Mutating a minibinder against a Streptomyces carrier domain

The target is a carrier domain-containing protein from Streptomyces.

Target sequence: MTAAALLEILDDLRARPHAPDRAPVQHAALGYLTALVREGLDLDEQEPIPDDRPIGEVGVDSLLALELGDRIAEDIGVTLSAETLADQPTLRELADRLAAEVPAAAA

Starting binder: RRRRRFEEAFRKRLRRRKARGDDDLLQRAYDFLQFLAKKKNSKKTSAYRYFWFQQFEEFKKLLQ

Here is the predicted structure of the unmutated complex.
């Protein structure tokens, strides 16, 4: 569901040739990423996952990081480099990256 | 305490992938850790470096 919602928003933005608002895309991407991390860490739905801490501090290990990258490429066609993941971005920064990458790829 | 939980979760995930025969992913993760061990990065905290070191130790145990 989350990936499908994100892709629908991206398709709507593609139909707008000027000054698209990225806030809905970033929000959907953040929700998508948060859900992936919760699943990968096997966390309870009530446990908060901070979006402003480096992902390693949230518990994302090397194996999970590569799995997330593979999943994102499969779901939405965006490839995150290993170096990007190694720079220890926050989930918010990754969501911003996803929101930016899709418009560029569609060009 | 939170760090202990992360280490145990990694160990469990690593062993599950090995049991499933996902050797390509395991090799990629090992290469990724080796890359990070060599990379100098002033943003990384000592606590974060310790977590990476613990992952490296778990890989060595599994691959022996």
């Amino acid at each position: 569901m989350t990936a499908a919602a994100l892709l629908e928003i991206l398709d709507d933005l593609r139909a707008r040739p000027h000054a698209p608002d990225r806030a809905p895309v970033q929000h959907a991407a953040l929700g998508y990423l948060t859900a992936l991390v919760r699943e990968g860490l096997d966390l309870d739905e009530q446990e908060p996952i901070p979006d402003d801490r480096p992902i390693g501090e949230v518990g994302v290990d090397s194996l999970l990081a590569l799995e997330l990258g593979d999943r994102i490429a499969e779901d939405i066609g965006v490839t995150l480099s290993a170096e990007t993941l190694a720079d220890q971005p926050t989930l918010r920064e990754l969501a911003d990256r996803l929101a930016a990458e899709v418009p560029a790829a569609a060009a | 305490r939170r760090r202990r939980r992360f280490e145990e979760a990694f160990r469990k995930r690593l062993r599950r992938r090995k049991a499933r025969g996902d050797d390509d992913l395991l090799q990629r993760a090992y290469d990724f850790l080796q890359f990070l061990a060599k990379k100098k990065n002033s943003k990384k905290t000592s606590a974060y470096r310790y977590f990476w070191f613990q992952q490296f130790e778990e890989f060595k145990k599994l691959l022996q």

Every structure here, and every gain, loss or tie, is a computed estimate rather than a measurement.

1. The first mutant combines R2E, F6R, L14R and K39P, and is expected to be a much weaker binder than the starting template. It cannot be docked reliably. In the template, binder F6 rests on target E57, V58 and G59, L14 meets target L63, and K39 forms salt bridges with target E83 and D87; R2 has no lasting contact. Two hydrophobic contacts and a charged partner are replaced together, so no single cause can be identified.

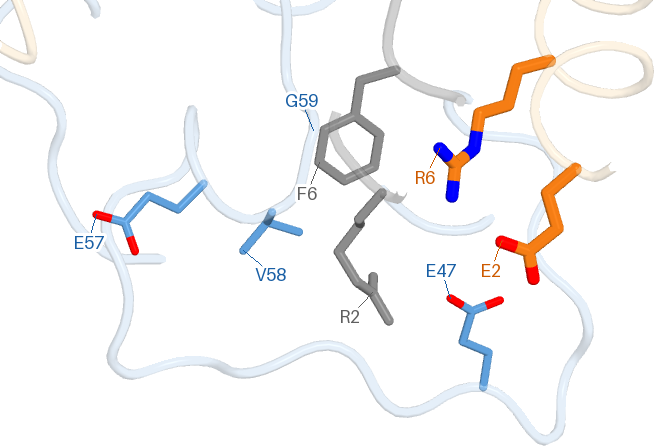
F6R and R2E laid onto the template's pose near target E47, E57, V58 and G59, with old side chains gray, new ones orange and target residues blue. Only one of the repeated predictions is pictured each time, with dashes for its possible hydrogen bonds; the discussion ignores those that don't recur across predictions.

2. With F32L, F35L and W52F, the mutant is superior by the score and becomes the template. Binder L32 keeps the phenylalanine's contacts with target S62, L66, A82, L85 and A86. L35 reaches target A82 and A86, where F35 had no stable partner, while position 52 loses touch with target S62. Leucines may fit this largely nonpolar patch better, though the three effects cannot be separated.

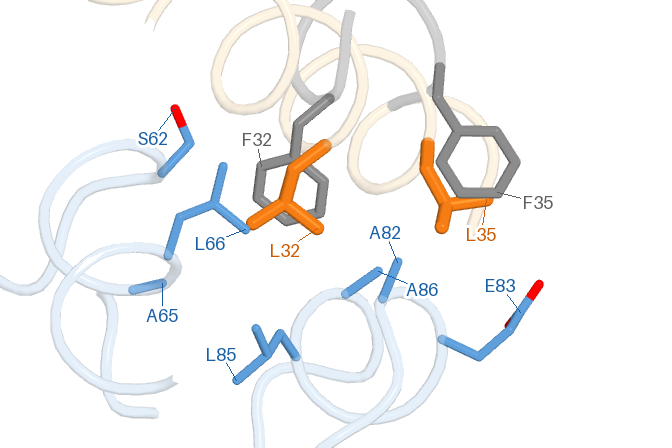
F32L and F35L beside target S62, L66, A82, L85 and A86.

3. R13E alone gives a far inferior score, and the template stands. Binder R13 forms a salt bridge with target D61, hydrogen-bonds to the backbone of target G40 and lies against target L64. With glutamate, no dependable pose emerges. The likely reason is that it cannot donate that hydrogen bond and turns attraction to D61 into repulsion.

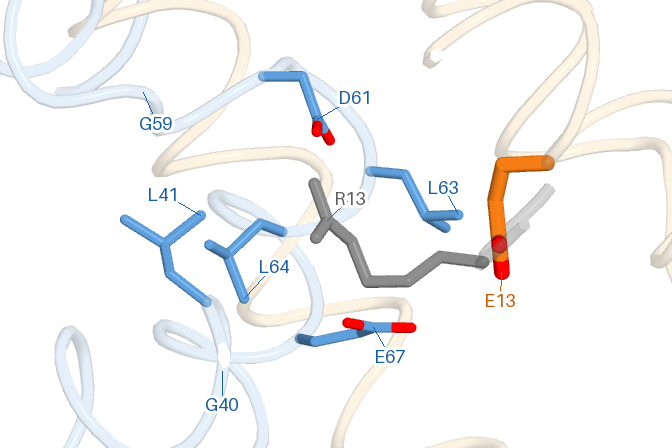
R13E laid onto the template's pose, with target G40, D61, L63 and L64 among the residues drawn.

4. The F53R mutant is expected to be a stronger binder and is carried forward. Neither side chain at this helix 3 position contacts the target consistently. Elsewhere, binder F10 and L14 gain contact with target L63 as R17 loses it, and binder F51 reaches target G59. Added positive charge might suit this acidic target, but the contacts offer no direct explanation.

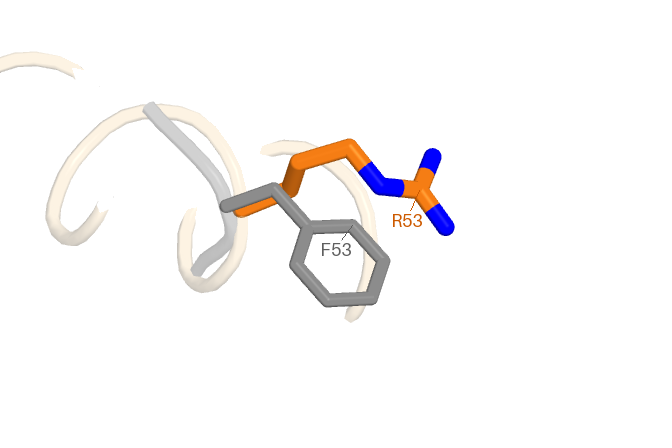
F53R, with no target residue near enough to draw.

5. L33A is inferior by the score and is not kept. Binder L33, in helix 2, lies against target S62, which alanine only grazes. Binder A29 gains a backbone hydrogen bond to S62, but F10, R13 and L26 all lose target L63. In this template, shortening the side chain appears to unsettle the packing nearby.

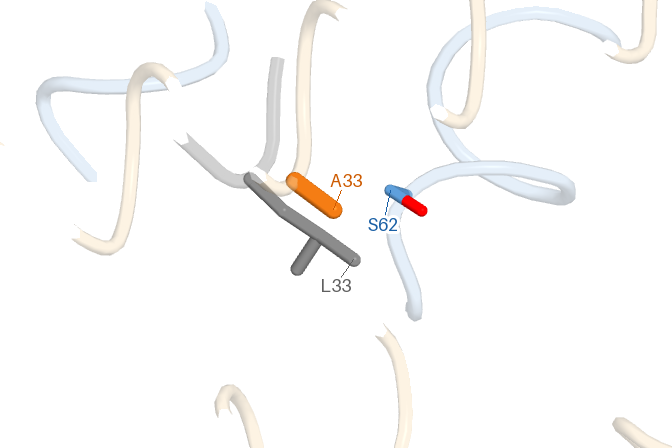
L33A beside target S62.

6. Together, L14M, Y50D and F56A are expected to make a much weaker binder, so the template remains. Binder M14 only brushes target L63, which leucine covered, and binder F10 loses L63 too. Positions 50 and 56 have no regular target contact before or after. Removing their aromatic rings may disturb the binder's own fold, so methionine cannot take all the blame.

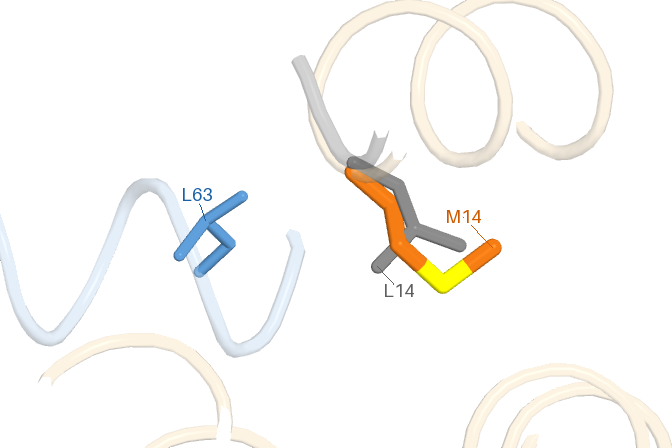
L14M beside target L63.

7. For F51L, the expectation is a weaker binder, and the mutation is dropped. Binder F51 lies over target G59 and D61, whereas leucine holds neither. Binder F10 and L14 also slip off target L63. A phenyl ring probably has the reach and shape to cover this loop, where glycine leaves the backbone accessible.

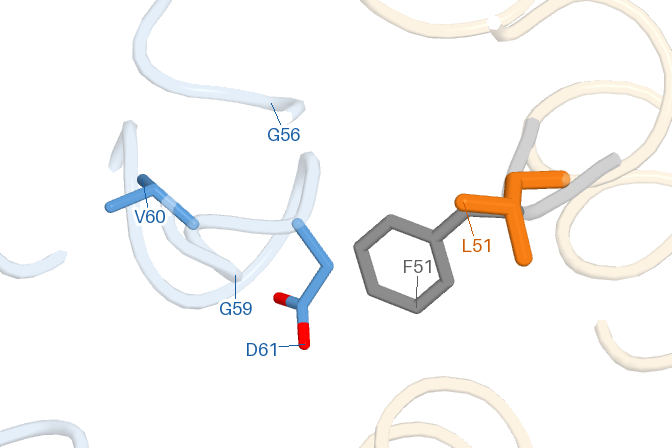
F51L near target G56, G59, V60 and D61.

8. Y48L scores about level with the template, which is retained. Binder Y48 touches target G56 and Q88; leucine keeps G56 and trades Q88 for target P54 and E57. A few helix 1 contacts with target L63 and E67 lapse. Position 48 seems able to find alternative partners without an aromatic ring.

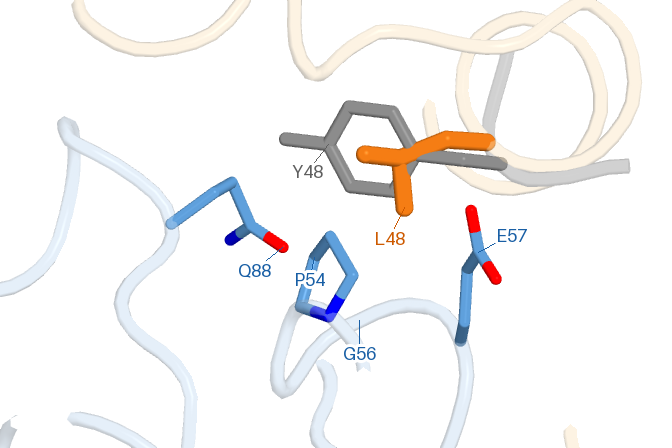
Y48L among target P54, G56, E57 and Q88.

9. The score rates L14H inferior, leaving the template in place. Histidine makes only marginal contact with target L63, against which binder L14 sat. A new salt bridge from binder K44 to target E93 does not make up the difference. Histidine, like methionine earlier, covers L63 poorly, suggesting that leucine's branched, nonpolar shape suits this spot.

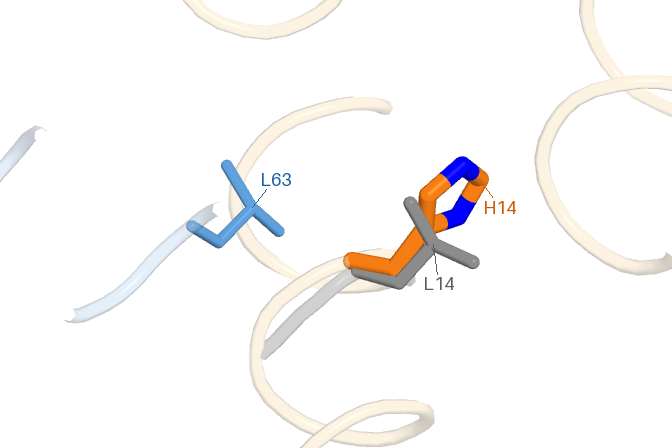
L14H beside target L63.

10. The mutant carrying L36V, S42A, E58D and F59L is expected to be a stronger binder and becomes the template. Binder V36 keeps target A86 but gives up target Q88. Binder positions 42 and 58 remain without stable partners, and position 59 still just skims target S62. The contacts do not explain the gain.

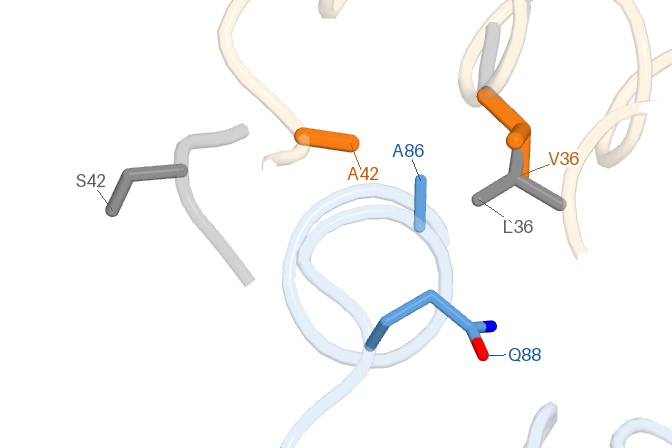
L36V and S42A, with target A86 and Q88.

11. Pairing L33A with A37V is superior by the score, and both are carried forward. Binder A33 again nearly loses target S62, and position 37 has no persistent target contact with either side chain. Binder Y48 gains target P54, and F52 gains target D61. L33A was unfavorable alone in mutant 5; the larger V37 may compensate for the lost bulk, but the template has also changed since then.

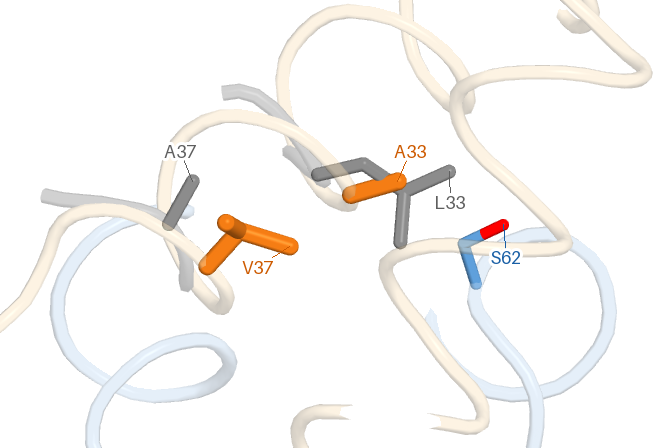
L33A and A37V, with target S62.

12. F51Y with F52M is expected to be a far weaker binder and is set aside. In the template, binder F52 now sits among target G56, D61, S62 and Q88; methionine holds none of them. Binder Y51 only grazes target G56 and D61, loosening phenylalanine's contact with D61. The pose moves, and binder R13 loses its hydrogen bond to target G40. The two phenyl rings may help set the binder's orientation.

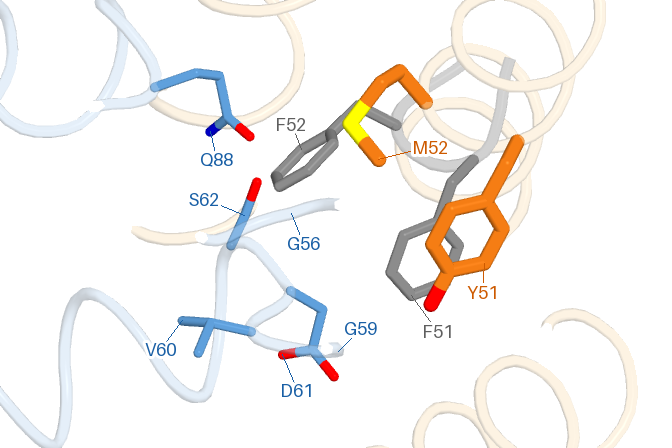
F52M and F51Y near target G56, G59, D61, S62 and Q88.

13. Combining F6Q, L32F, N41K and F51W yields an inferior score, and none is kept. Binder Q6 has little hold on target V58 and G59, and W51 little on target D61. Binder F32 adds target A65 and A82, while K41 swaps a backbone hydrogen bond to target D87 for a salt bridge. These additions may be outweighed by the looser contacts at 6 and 51.

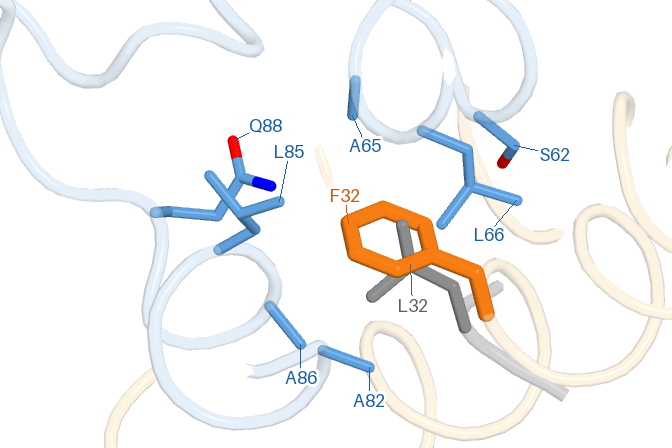
L32F among target S62, A65, L66, A82, L85 and A86.

14. A much weaker binder is expected from R5F, F10Q and L32I, so the template holds. Binder position 5 is marginal either way. Binder Q10 keeps target D61 but loses target L63, and I32 exchanges target A86 for A82. Binder R13 also leaves target L63 and L64. Poorer hydrophobic cover around L63 is a plausible cause, though no mutation is isolated.

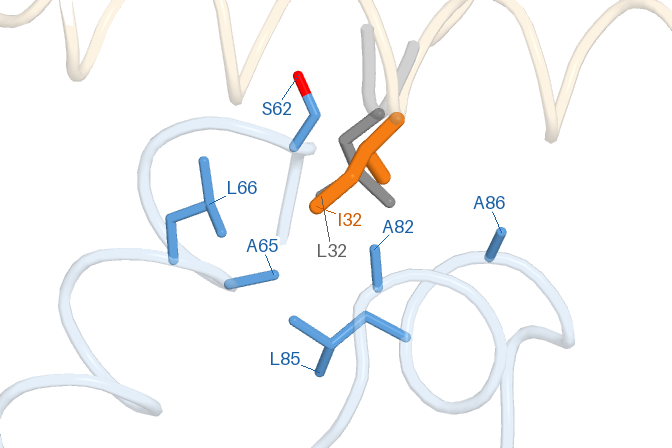
L32I among target S62, L66, A82, L85 and A86.

15. The F6N, A29G and F52L mutant is far inferior by the score and is discarded. Binder N6 keeps target G59 but loses V58. Binder G29 forms a backbone hydrogen bond to target S62 but lacks the methyl group that met S62 and L63. Of the phenylalanine's partners, binder L52 retains only a faint touch on target Q88. All three remove nonpolar surface, and glycine may also destabilize helix 2.

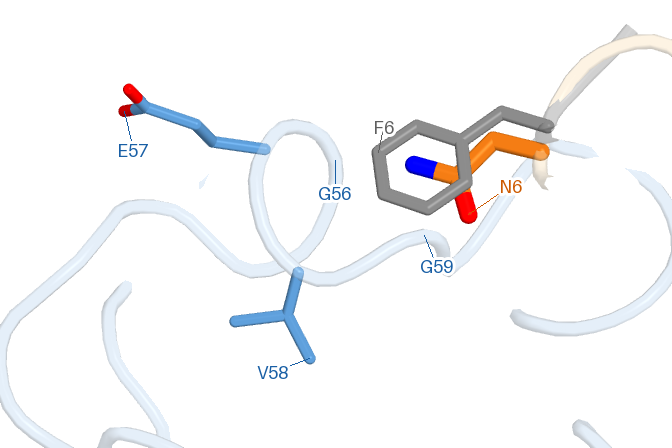
F6N near target G56, E57, V58 and G59.

16. With F6Y, N41E, Y48E and F52Y, predicted binding is essentially unchanged, and the template stays. Both new tyrosines keep most ring contacts and add hydrogen bonds to the target backbone: binder Y6 at V58, and Y52 at V60, D61 and S62. However, binder E41 loses the hydrogen bond to target D87, and E48 brings negative charge close to target E57. Gains and losses may cancel.

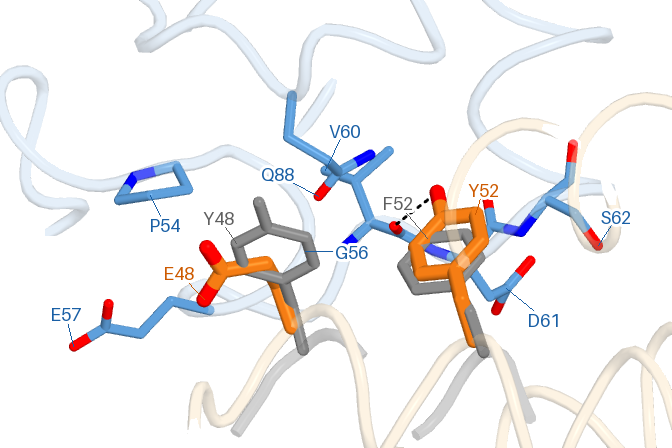
F52Y and Y48E near target P54, G56, E57, V60, D61, S62 and Q88.

The best design is mutant 11, which carries F32L, L33A, F35L, L36V, A37V, S42A, W52F, F53R, E58D and F59L. It is expected to be a much stronger binder than the starting design, and its interface is modelled with confidence.

Final binder: RRRRRFEEAFRKRLRRRKARGDDDLLQRAYDLAQLVVKKKNAKKTSAYRYFFRQQFEDLKKLLQ

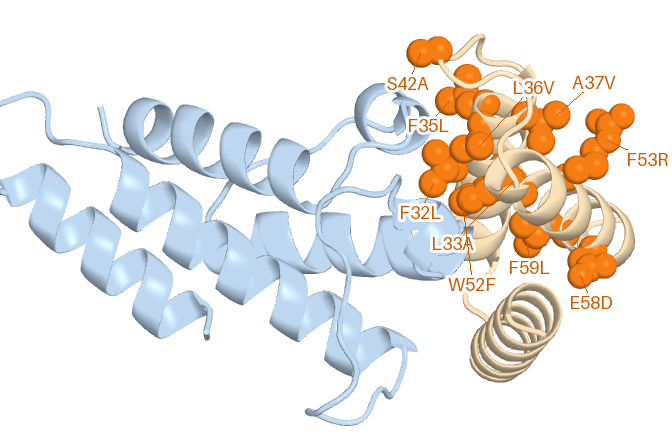
The final complex, with the target pale blue, the binder pale orange and side chains that differ from the start as orange spheres.

The predictions favor a binder that surrounds target L63 with nonpolar side chains, here F10, L14, L25, L26 and A29, while L32, L35 and V36 cover the patch from target L66 to A86. Positive residues meet the target's acids: binder R13 pairs with D61, R17 with E67, R28 with D70, and K39 with E83 and D87. Of these, only R13 is tested alone, and it appears crucial. Along target G56 to S62, the predictions favor phenylalanine at binder 51 and aromatic rings at 6 and 52, where tyrosine seems tolerated. Binder Q55 hydrogen-bonds to target S62, and position 48 is permissive.

The predictions argue against reversing the charge at binder 13, histidine at 14 and leucine at 51. Less certainly, because the mutations come in groups, they disfavor small polar residues at 6, glutamine at 10, glycine at 29 and losing the ring at 52. Alanine at 33 is favored only in the later template, alongside V37.